Editing a nanobody against a TetR/AcrR family regulator

The target is a TetR/AcrR family transcriptional regulator C-terminal domain-containing protein from Gammaproteobacteria.

Target sequence: MRRHVAALLVPAATTPALPLKGRLRHVGQGILEHALQADTLAMMRLVVGTSNRTPLLAAEVNRIGWEGGFARVRSAILAGPDQPTDPDALARQFIDLVFAPHQLRALLGEDRGDLIQGIPARVEWGLRLVGVDGVR

Starting nanobody, numbered sequentially along the chain: EVQLVESGGGLVQPGGSLRLSCAASGRTFGLYSMGWFRQAPGQEREFVALIYRLGGITDYSDSAKGRFTISRDNAKNTVYLQMNSLKPEDTGVYFCAAIRTGVPEFSYWGQGTQVTVSS

Co-folded model of the target and the binder:
């Protein structure tokens, strides 16, 4: 189960697909769309709702989700030749800035459609804050 | 499941313009971000432009910025690349490609259309 939290990927791309900013934009939108899927939200409601009875399981599910998101962002950064100074730091900053508030807002009853519509603006905001204005 | 067919390539003088089209058929066009790539003989395929499925946001390579414009018409299941101020360095086969949200690489590719800029 745990080894499938990070999405299984097709074999590595044969060419660099996008500039760094584009790779981050693409993966950020994908992570947020996945996090807002009805099945994902239903699972997270169950985990949150039972967390007091099964706190070690709930903590493990949360850790796997964050490590999976970090790994996917890191993989996107490393997929091309235009590398930042510290790929791991950028990946951590980006996932932390982009991901957390949208899923929680959905779990607390905010409209899923409105949140999905807001994904591009959220990702662009994250790109600005981590300072990805070009290649390093 | 998605078939992509490029058209609009040809021979043009430096400084000229071409408009490439990519017609998509098959599964839902709106699920994909759409891009253009190009490849000169003996070179690796390189990114040119991408238009995202959400928000109409676009990305361009440094060589394309200011000269090329990507757009999409969802009613016609078509993506376009308007290429202005063409240079000999733009010569190559141009490929249309489709990528789903959350995957690391483009899943569908067209056969390509030749663009030749020569003087």
């Amino acid at each position: 189960m745990r080894r499938h939290v990070a999405a299984l990927l097709v074999p590595a791309a044969t060419t660099p697909a996008l500039p760094l900013k584009g790779r981050l934009r693409h993966v950020g939108q994908g992570i947020l769309e996945h996090a807002l899927q009805a099945d994902t939200l239903a699972m997270m409601r169950l985990v949150v709702g039972t967390s007091n009875r099964t706190p070690l399981l709930a903590a493990e599910v949360n850790r796997i989700g964050w490590e999976g998101g970090f790994a996917r962002v890191r993989s996107a950064i490393l997929a091309g030749p235009d590398q930042p100074t510290d790929p791991d730091a950028l990946a951590r900053q980006f996932i932390d800035l982009v991901f957390a508030p949208h899923q929680l807002r959905a779990l607390l009853g905010e409209d899923r459609g409105d949140l999905i519509q807001g994904i591009p603006a959220r990702v662009e905001w994250g790109l600005r804050l981590v300072g990805v204005d070009g290649v390093r | 499941e998605v078939q992509l067919v490029e058209s609009g390539g040809g021979l043009v003088q430096p400084g000229g313009s071409l408009r490439l089209s990519c017609a998509a058929s098959g599964r839902t066009f709106g699920l994909y971000s759409m891009g253009w790539f190009r490849q000169a003989p003996g070179q690796e395929r390189e990114f040119v432009a991408l238009i995202y499925r959400l928000g109409g946001i676009t990305d361009y390579s440094d060589s394309a910025k200011g000269r090329f414009t990507i757009s999409r018409d969802n009613a016609k299941n078509t993506v376009y690349l308007q290429m202005n101020s063409l240079k000999p360095e733009d010569t190559g086969v141009y490929f249309c490609a489709a990528i789903r949200t959350g995957v690391p690489e483009f899943s569908y590719w067209g056969q390509g259309t030749q663009v030749t800029v020569s003087s």

However plausible they seem, all the structures and binding effects here are predictions, not measurements.

1. Would L54I+E105L tighten or loosen the grip on the target? Loosen it sharply, the prediction says, relative to the starting design, our first baseline. The binder's L54, in CDR2, lies against target E33, I119 and P120, while its E105, in CDR3, only grazes the target. The mutant has no reliable pose. Isoleucine branches nearer the backbone and may fit poorly, but either edit could be responsible.

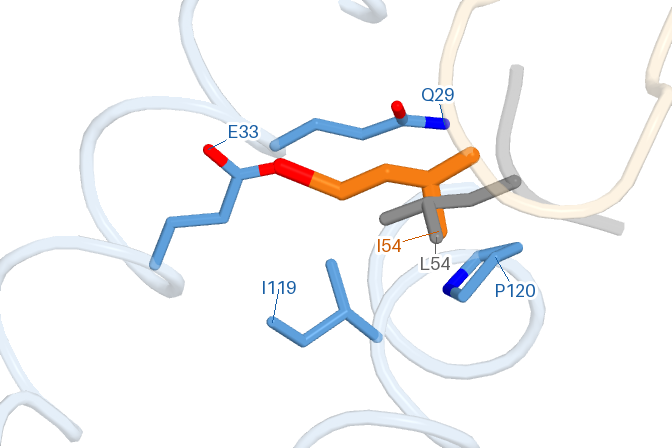
L54I beside target Q29, E33, I119 and P120, with the old side chain gray, the new one orange and target residues blue. Only one of the repeated predictions is pictured each time, with dashes for its possible hydrogen bonds; some don't hold up in repeat predictions, and the text doesn't count them.

2. Is this binder improved by Y52W+L54I? It appears not; predicted binding worsens greatly, and no dependable pose emerges. The binder's Y52, also in CDR2, hydrogen-bonds to the backbone of target G22 and rests on R25 and H26. Tryptophan is bulkier and lacks the hydroxyl, though L54I, present again, could be the cause too.

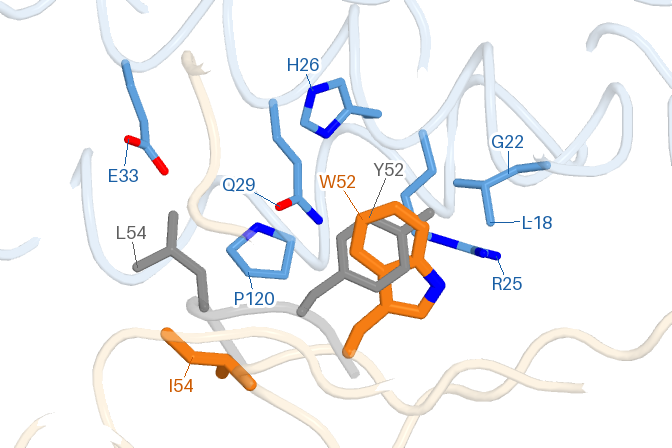
Y52W+L54I with target G22, R25, H26, E33 and P120.

3. Does L54F+D59S strengthen binding? No, predicted binding gets much weaker. The binder's D59, in CDR2, forms a salt bridge with target R25, which neutral serine cannot do, and phenylalanine puts a rigid ring where leucine sat. With no trustworthy pose and two edits, we cannot divide the blame.

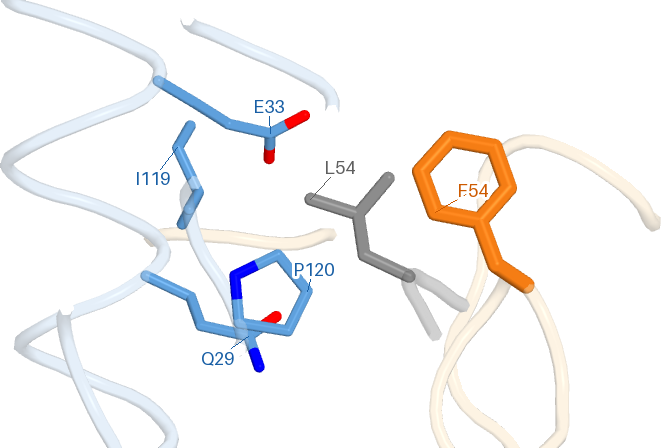
L54F, overlaid on the earlier design's pose, near target Q29, E33, I119 and P120.

4. True or false: the L54G+T58A mutant would outperform the baseline. False, it is predicted to fall far short, with no settled pose. The binder's T58, in CDR2, only brushes target R25, whereas glycine at 54 removes a whole side chain from the contact with target E33, I119 and P120. That makes L54G the likelier suspect, though this pair cannot prove it.

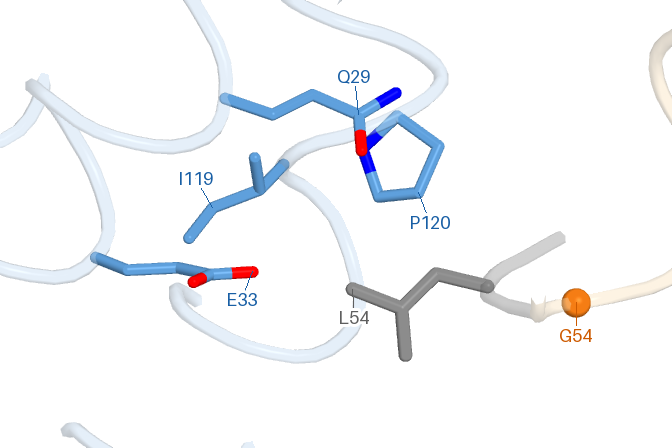
L54G next to target Q29, E33, I119 and P120.

5. Could you say whether Y52N+T101W is a favourable change? It is strongly unfavourable in the prediction, which finds no convincing pose. The binder's T101, in CDR3, sits against target G30 and E33 and hydrogen-bonds to E33. Tryptophan may be too large so close to a helix, while asparagine at 52 gives up the aromatic ring. Either could do the damage.

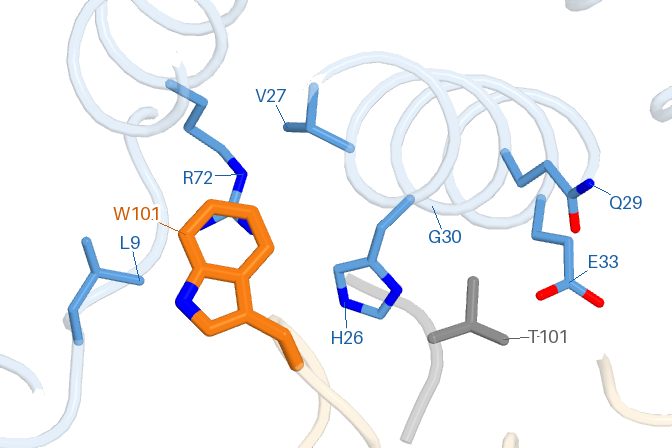
T101W, superimposed on the earlier design's pose, among target H26, Q29, G30, E33 and R72.

6. Would Y52H alone tighten or loosen the grip? Loosen it greatly, by prediction, leaving no reliable pose. Histidine is aromatic and can form hydrogen bonds, but it is shorter than tyrosine. It probably cannot both reach the backbone of target G22 and cover R25 and H26.

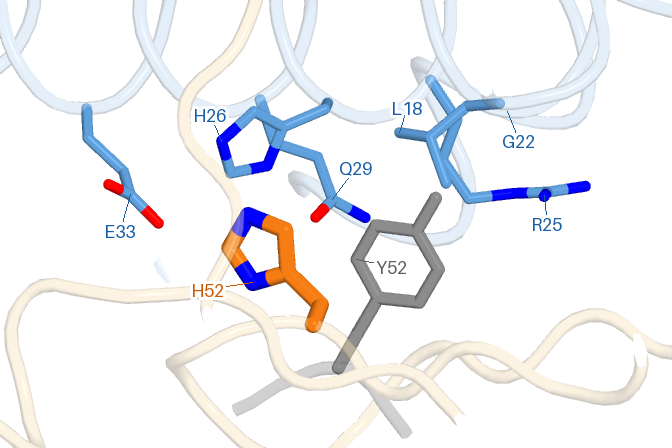
Y52H with target G22, R25 and H26.

7. Is the binder improved by L50I+T101S? It appears so, with a large predicted gain. In CDR2, I50 keeps leucine's hydrophobic contact with target L18. S101 keeps the hydrogen bond to target E33 but gives up threonine's packing against G30 and E33. The pose shifts, and the binder's L54 now also meets target Q29. Shedding a methyl group may let the binder settle better, although neither edit is tested alone. Both enter the baseline.

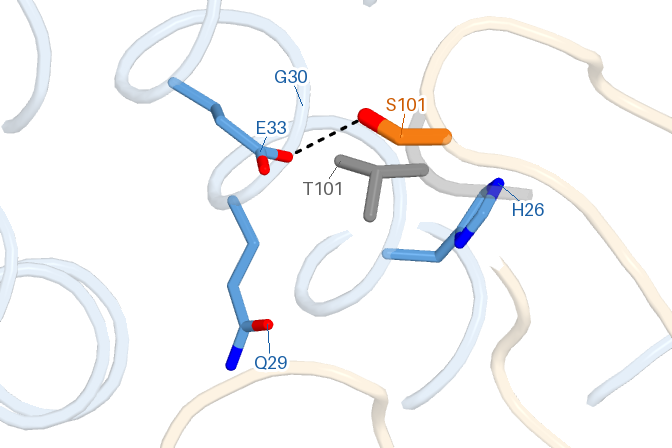
T101S beside target H26, Q29, G30 and E33.

8. Does Y52G strengthen binding? No, computed binding gets far weaker, and the binder cannot be placed with confidence. Glycine offers neither a hydroxyl for target G22 nor a ring for R25 and H26. Together with the histidine result, this suggests that the site needs both tyrosine's reach and its flat surface.

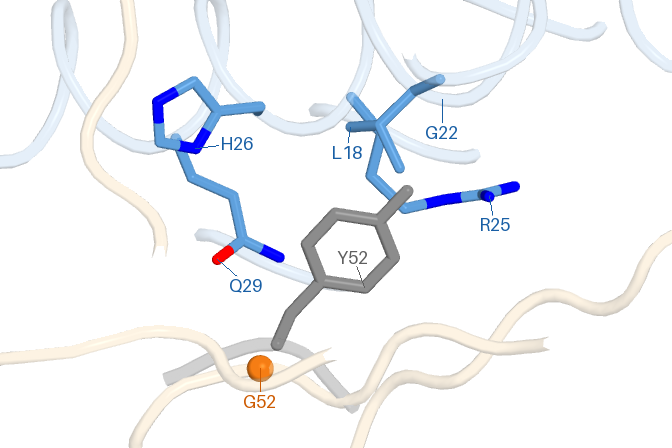
Y52G, laid over the earlier design's pose, near target G22, R25 and H26.

9. True or false: I57E would outperform the baseline. False, it is expected to underperform. The binder's I57, in CDR2, lies against target R25 and P120. A glutamate might seem a good partner for that arginine, but it ends up near target E124, and the pose shifts. Repulsion between like charges and the loss of nonpolar packing are plausible causes.

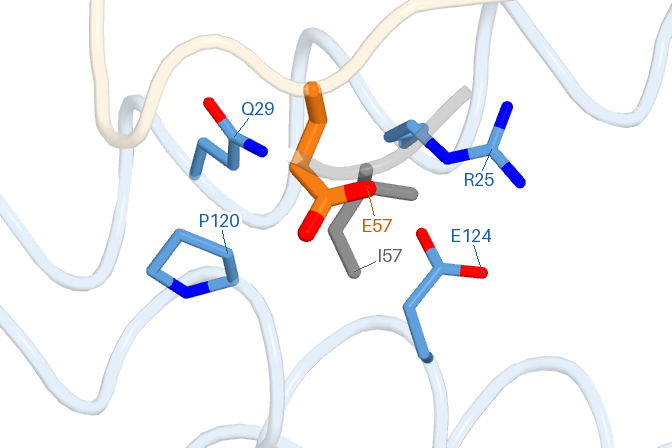
I57E with target R25, Q29, P120 and E124.

10. Is R53K a favourable change? It is predicted to be about neutral. The binder's R53, in CDR2, forms a salt bridge with target E33; lysine keeps that bridge and also packs against the glutamate. The positive charge seems to matter more than which side chain carries it. The baseline retains arginine.

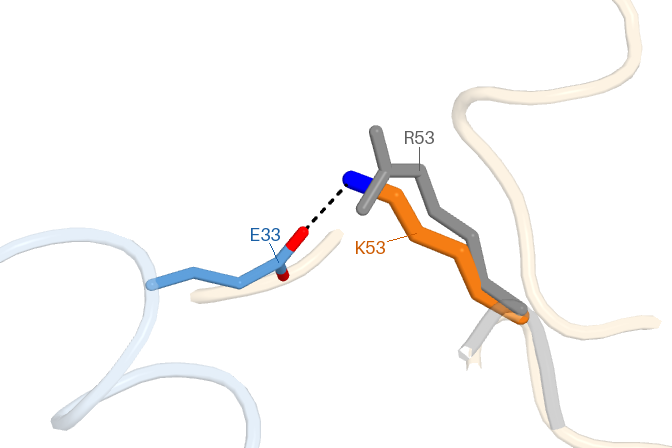
R53K and target E33.

11. Would L54G on its own tighten or loosen the grip? Loosen it severely, the calculation says, with no dependable pose. In this baseline the binder's L54 touches target Q29, E33 and I119. Glycine removes that packing and makes the loop more flexible, and either effect could explain why this edit is harmful even without T58A.

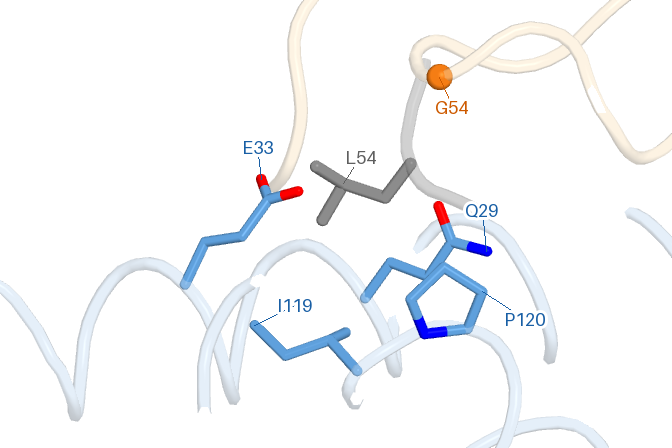
L54G alongside target Q29, E33, I119 and P120.

12. Is the binder improved by T58P? It appears so; predicted binding is stronger. The binder's T58 has no lasting contact in this baseline, and proline only skims target R25, but the pose shifts. The backbone of binder G55 gains a hydrogen bond to target Q29, and binder D59 now packs against target G22 and R25. Meanwhile, binder I57 loses target P120, and binder W109 loses target P16. Proline restricts the backbone, so it may help indirectly by shaping CDR2. T58P joins the baseline.

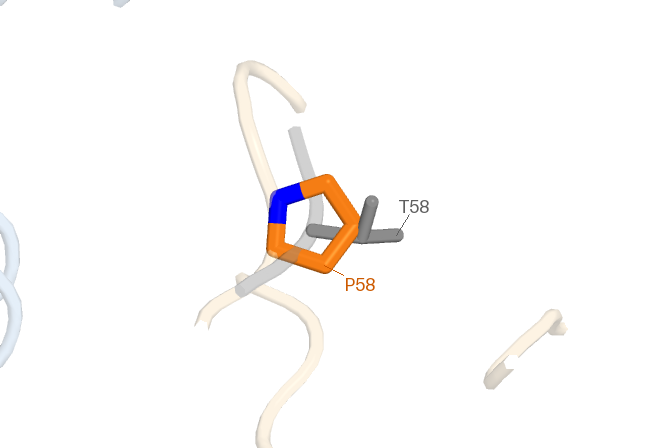
T58P, with no target residue near enough to be drawn.

13. Does G55A+S107P strengthen binding? No, modelled binding gets much weaker, and no credible pose remains. The binder's G55 supplies the new backbone hydrogen bond to target Q29, while its S107, in CDR3, makes no regular contact. Even a methyl group might disturb a turn built on glycine, but proline could also reshape CDR3, so this mutant leaves the cause open.

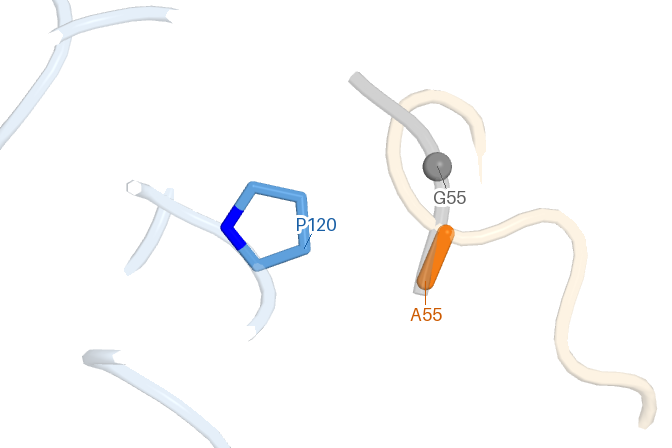
G55A near target P120.

14. True or false: L54E would outperform the baseline. False, it is predicted to do far worse, without a reliable pose. The binder's L54 now nestles against target Q29, E33, I119 and P120. Glutamate would bring a negative charge next to E33 and to two nonpolar residues, a likely mismatch on both counts.

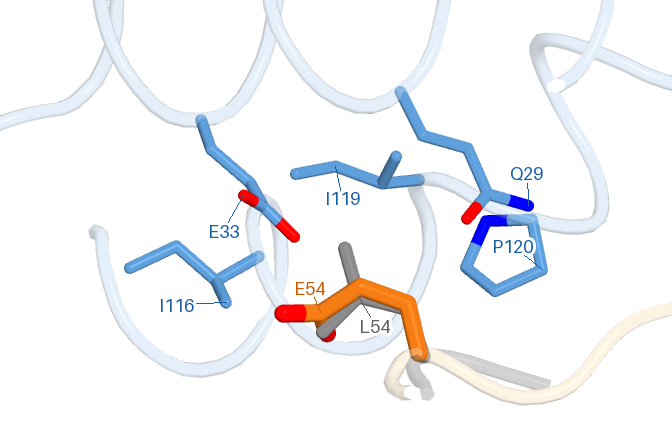
L54E among target Q29, E33, I116, I119 and P120.

15. Would you call G55S favourable? The prediction calls it highly unfavourable and gives no firm pose. The bond from binder G55 to target Q29 uses the backbone, which serine also has. So the trouble may be a lack of room for a side chain, or a need for backbone angles that only glycine adopts easily.

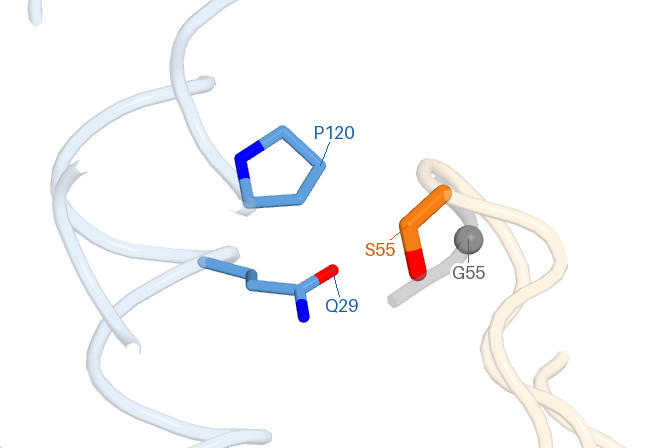
G55S with target Q29 and P120.

16. Would V103A+S107P tighten or loosen the grip? Tighten it, according to the prediction. In CDR3, A103 keeps valine's backbone hydrogen bond to target H26, and P107, like serine, makes no lasting contact. The binder's G102 gains hydrogen bonds to H26, including one from backbone to backbone. A smaller side chain or a stiffer loop may bring this about; we cannot tell which. Both edits enter the baseline, and the tolerance of S107P here points toward G55A as the problem in mutant 13.

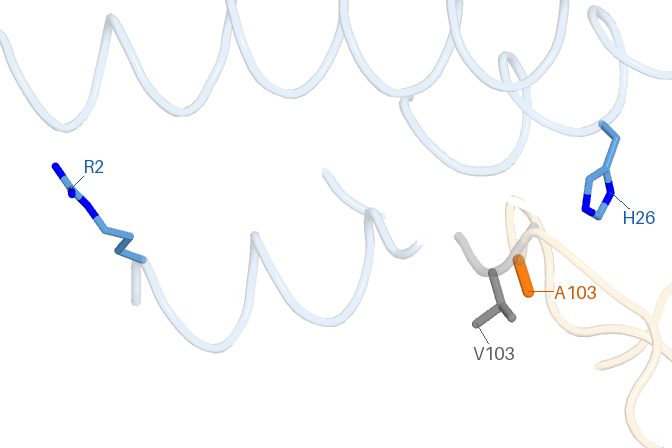
V103A beside target R2 and H26.

17. Is the binder improved by L54Y+G55N? It appears not; predicted binding worsens greatly. Y54 keeps leucine's contacts with target Q29, E33, I119 and P120, adds I116 and hydrogen-bonds to E33. N55, however, loses glycine's bond to Q29 and has no stable contact. The extra contacts do not rescue the pair. Losing glycine would fit the earlier results at 55, but tyrosine may contribute as well.

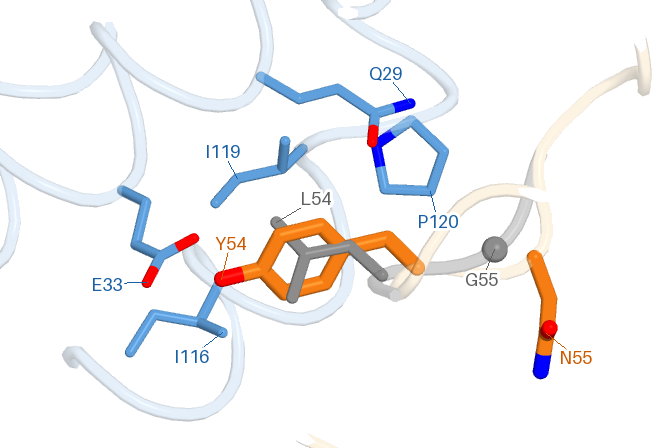
L54Y+G55N with target Q29, E33, I116, I119 and P120.

18. Does G55N+F106V strengthen binding? No, predicted binding gets far weaker, with no trustworthy pose. Asparagine again displaces the glycine that bonds to target Q29, and valine shrinks the binder's F106, a CDR3 residue resting on target T15. The two effects cannot be separated, though every mutant lacking G55 has fared badly.

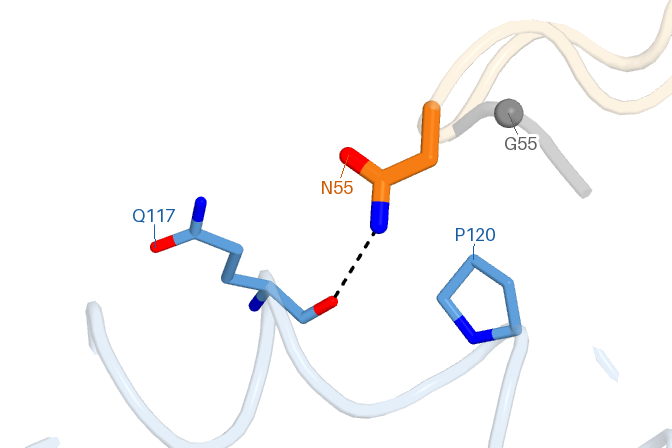
G55N near target Q117 and P120.

The best design overall is mutant 16, which carries L50I+T58P+T101S+V103A+S107P. It has a confidently modelled interface and is predicted to bind far better than the start.

Final sequence: EVQLVESGGGLVQPGGSLRLSCAASGRTFGLYSMGWFRQAPGQEREFVAIIYRLGGIPDYSDSAKGRFTISRDNAKNTVYLQMNSLKPEDTGVYFCAAIRSGAPEFPYWGQGTQVTVSS

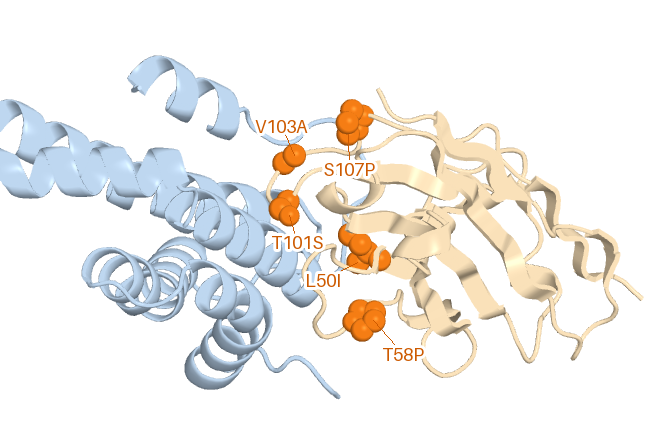
The whole final complex, with the target pale blue, the binder pale orange and side chains that differ from the start as orange spheres.

So what does this target want from a binder? The predictions favour a CDR2 fitted closely to the helix that runs through target G22, R25, H26, Q29 and E33. On the binder, that means tyrosine at 52 to reach the G22 backbone, a positive charge at 53 for E33, leucine at 54 against Q29, E33, I119 and P120, and glycine at 55 to bond with Q29. They also favour nonpolar I57 and proline at 58, and the best design keeps D59 paired with target R25.

In CDR3, the favoured designs have small residues: S101 for a hydrogen bond to target E33, and G102 and A103 for backbone bonds to target H26, where binder I99 also packs. I50 and P107 are favoured too, though, like S101 and A103, only as members of pairs. Binder F37, R45, F47, I50 and F106 cover the target loop at T15, P16, L18 and P19, a patch these edits test only lightly.

The predictions argue against replacing binder Y52, L54 or G55, against negative charges at 54 or 57 near the target's glutamates, and, less certainly, against bulk at 101. The predicted gains come with modest edits that preserve the key contacts and appear to let neighbouring residues sit better.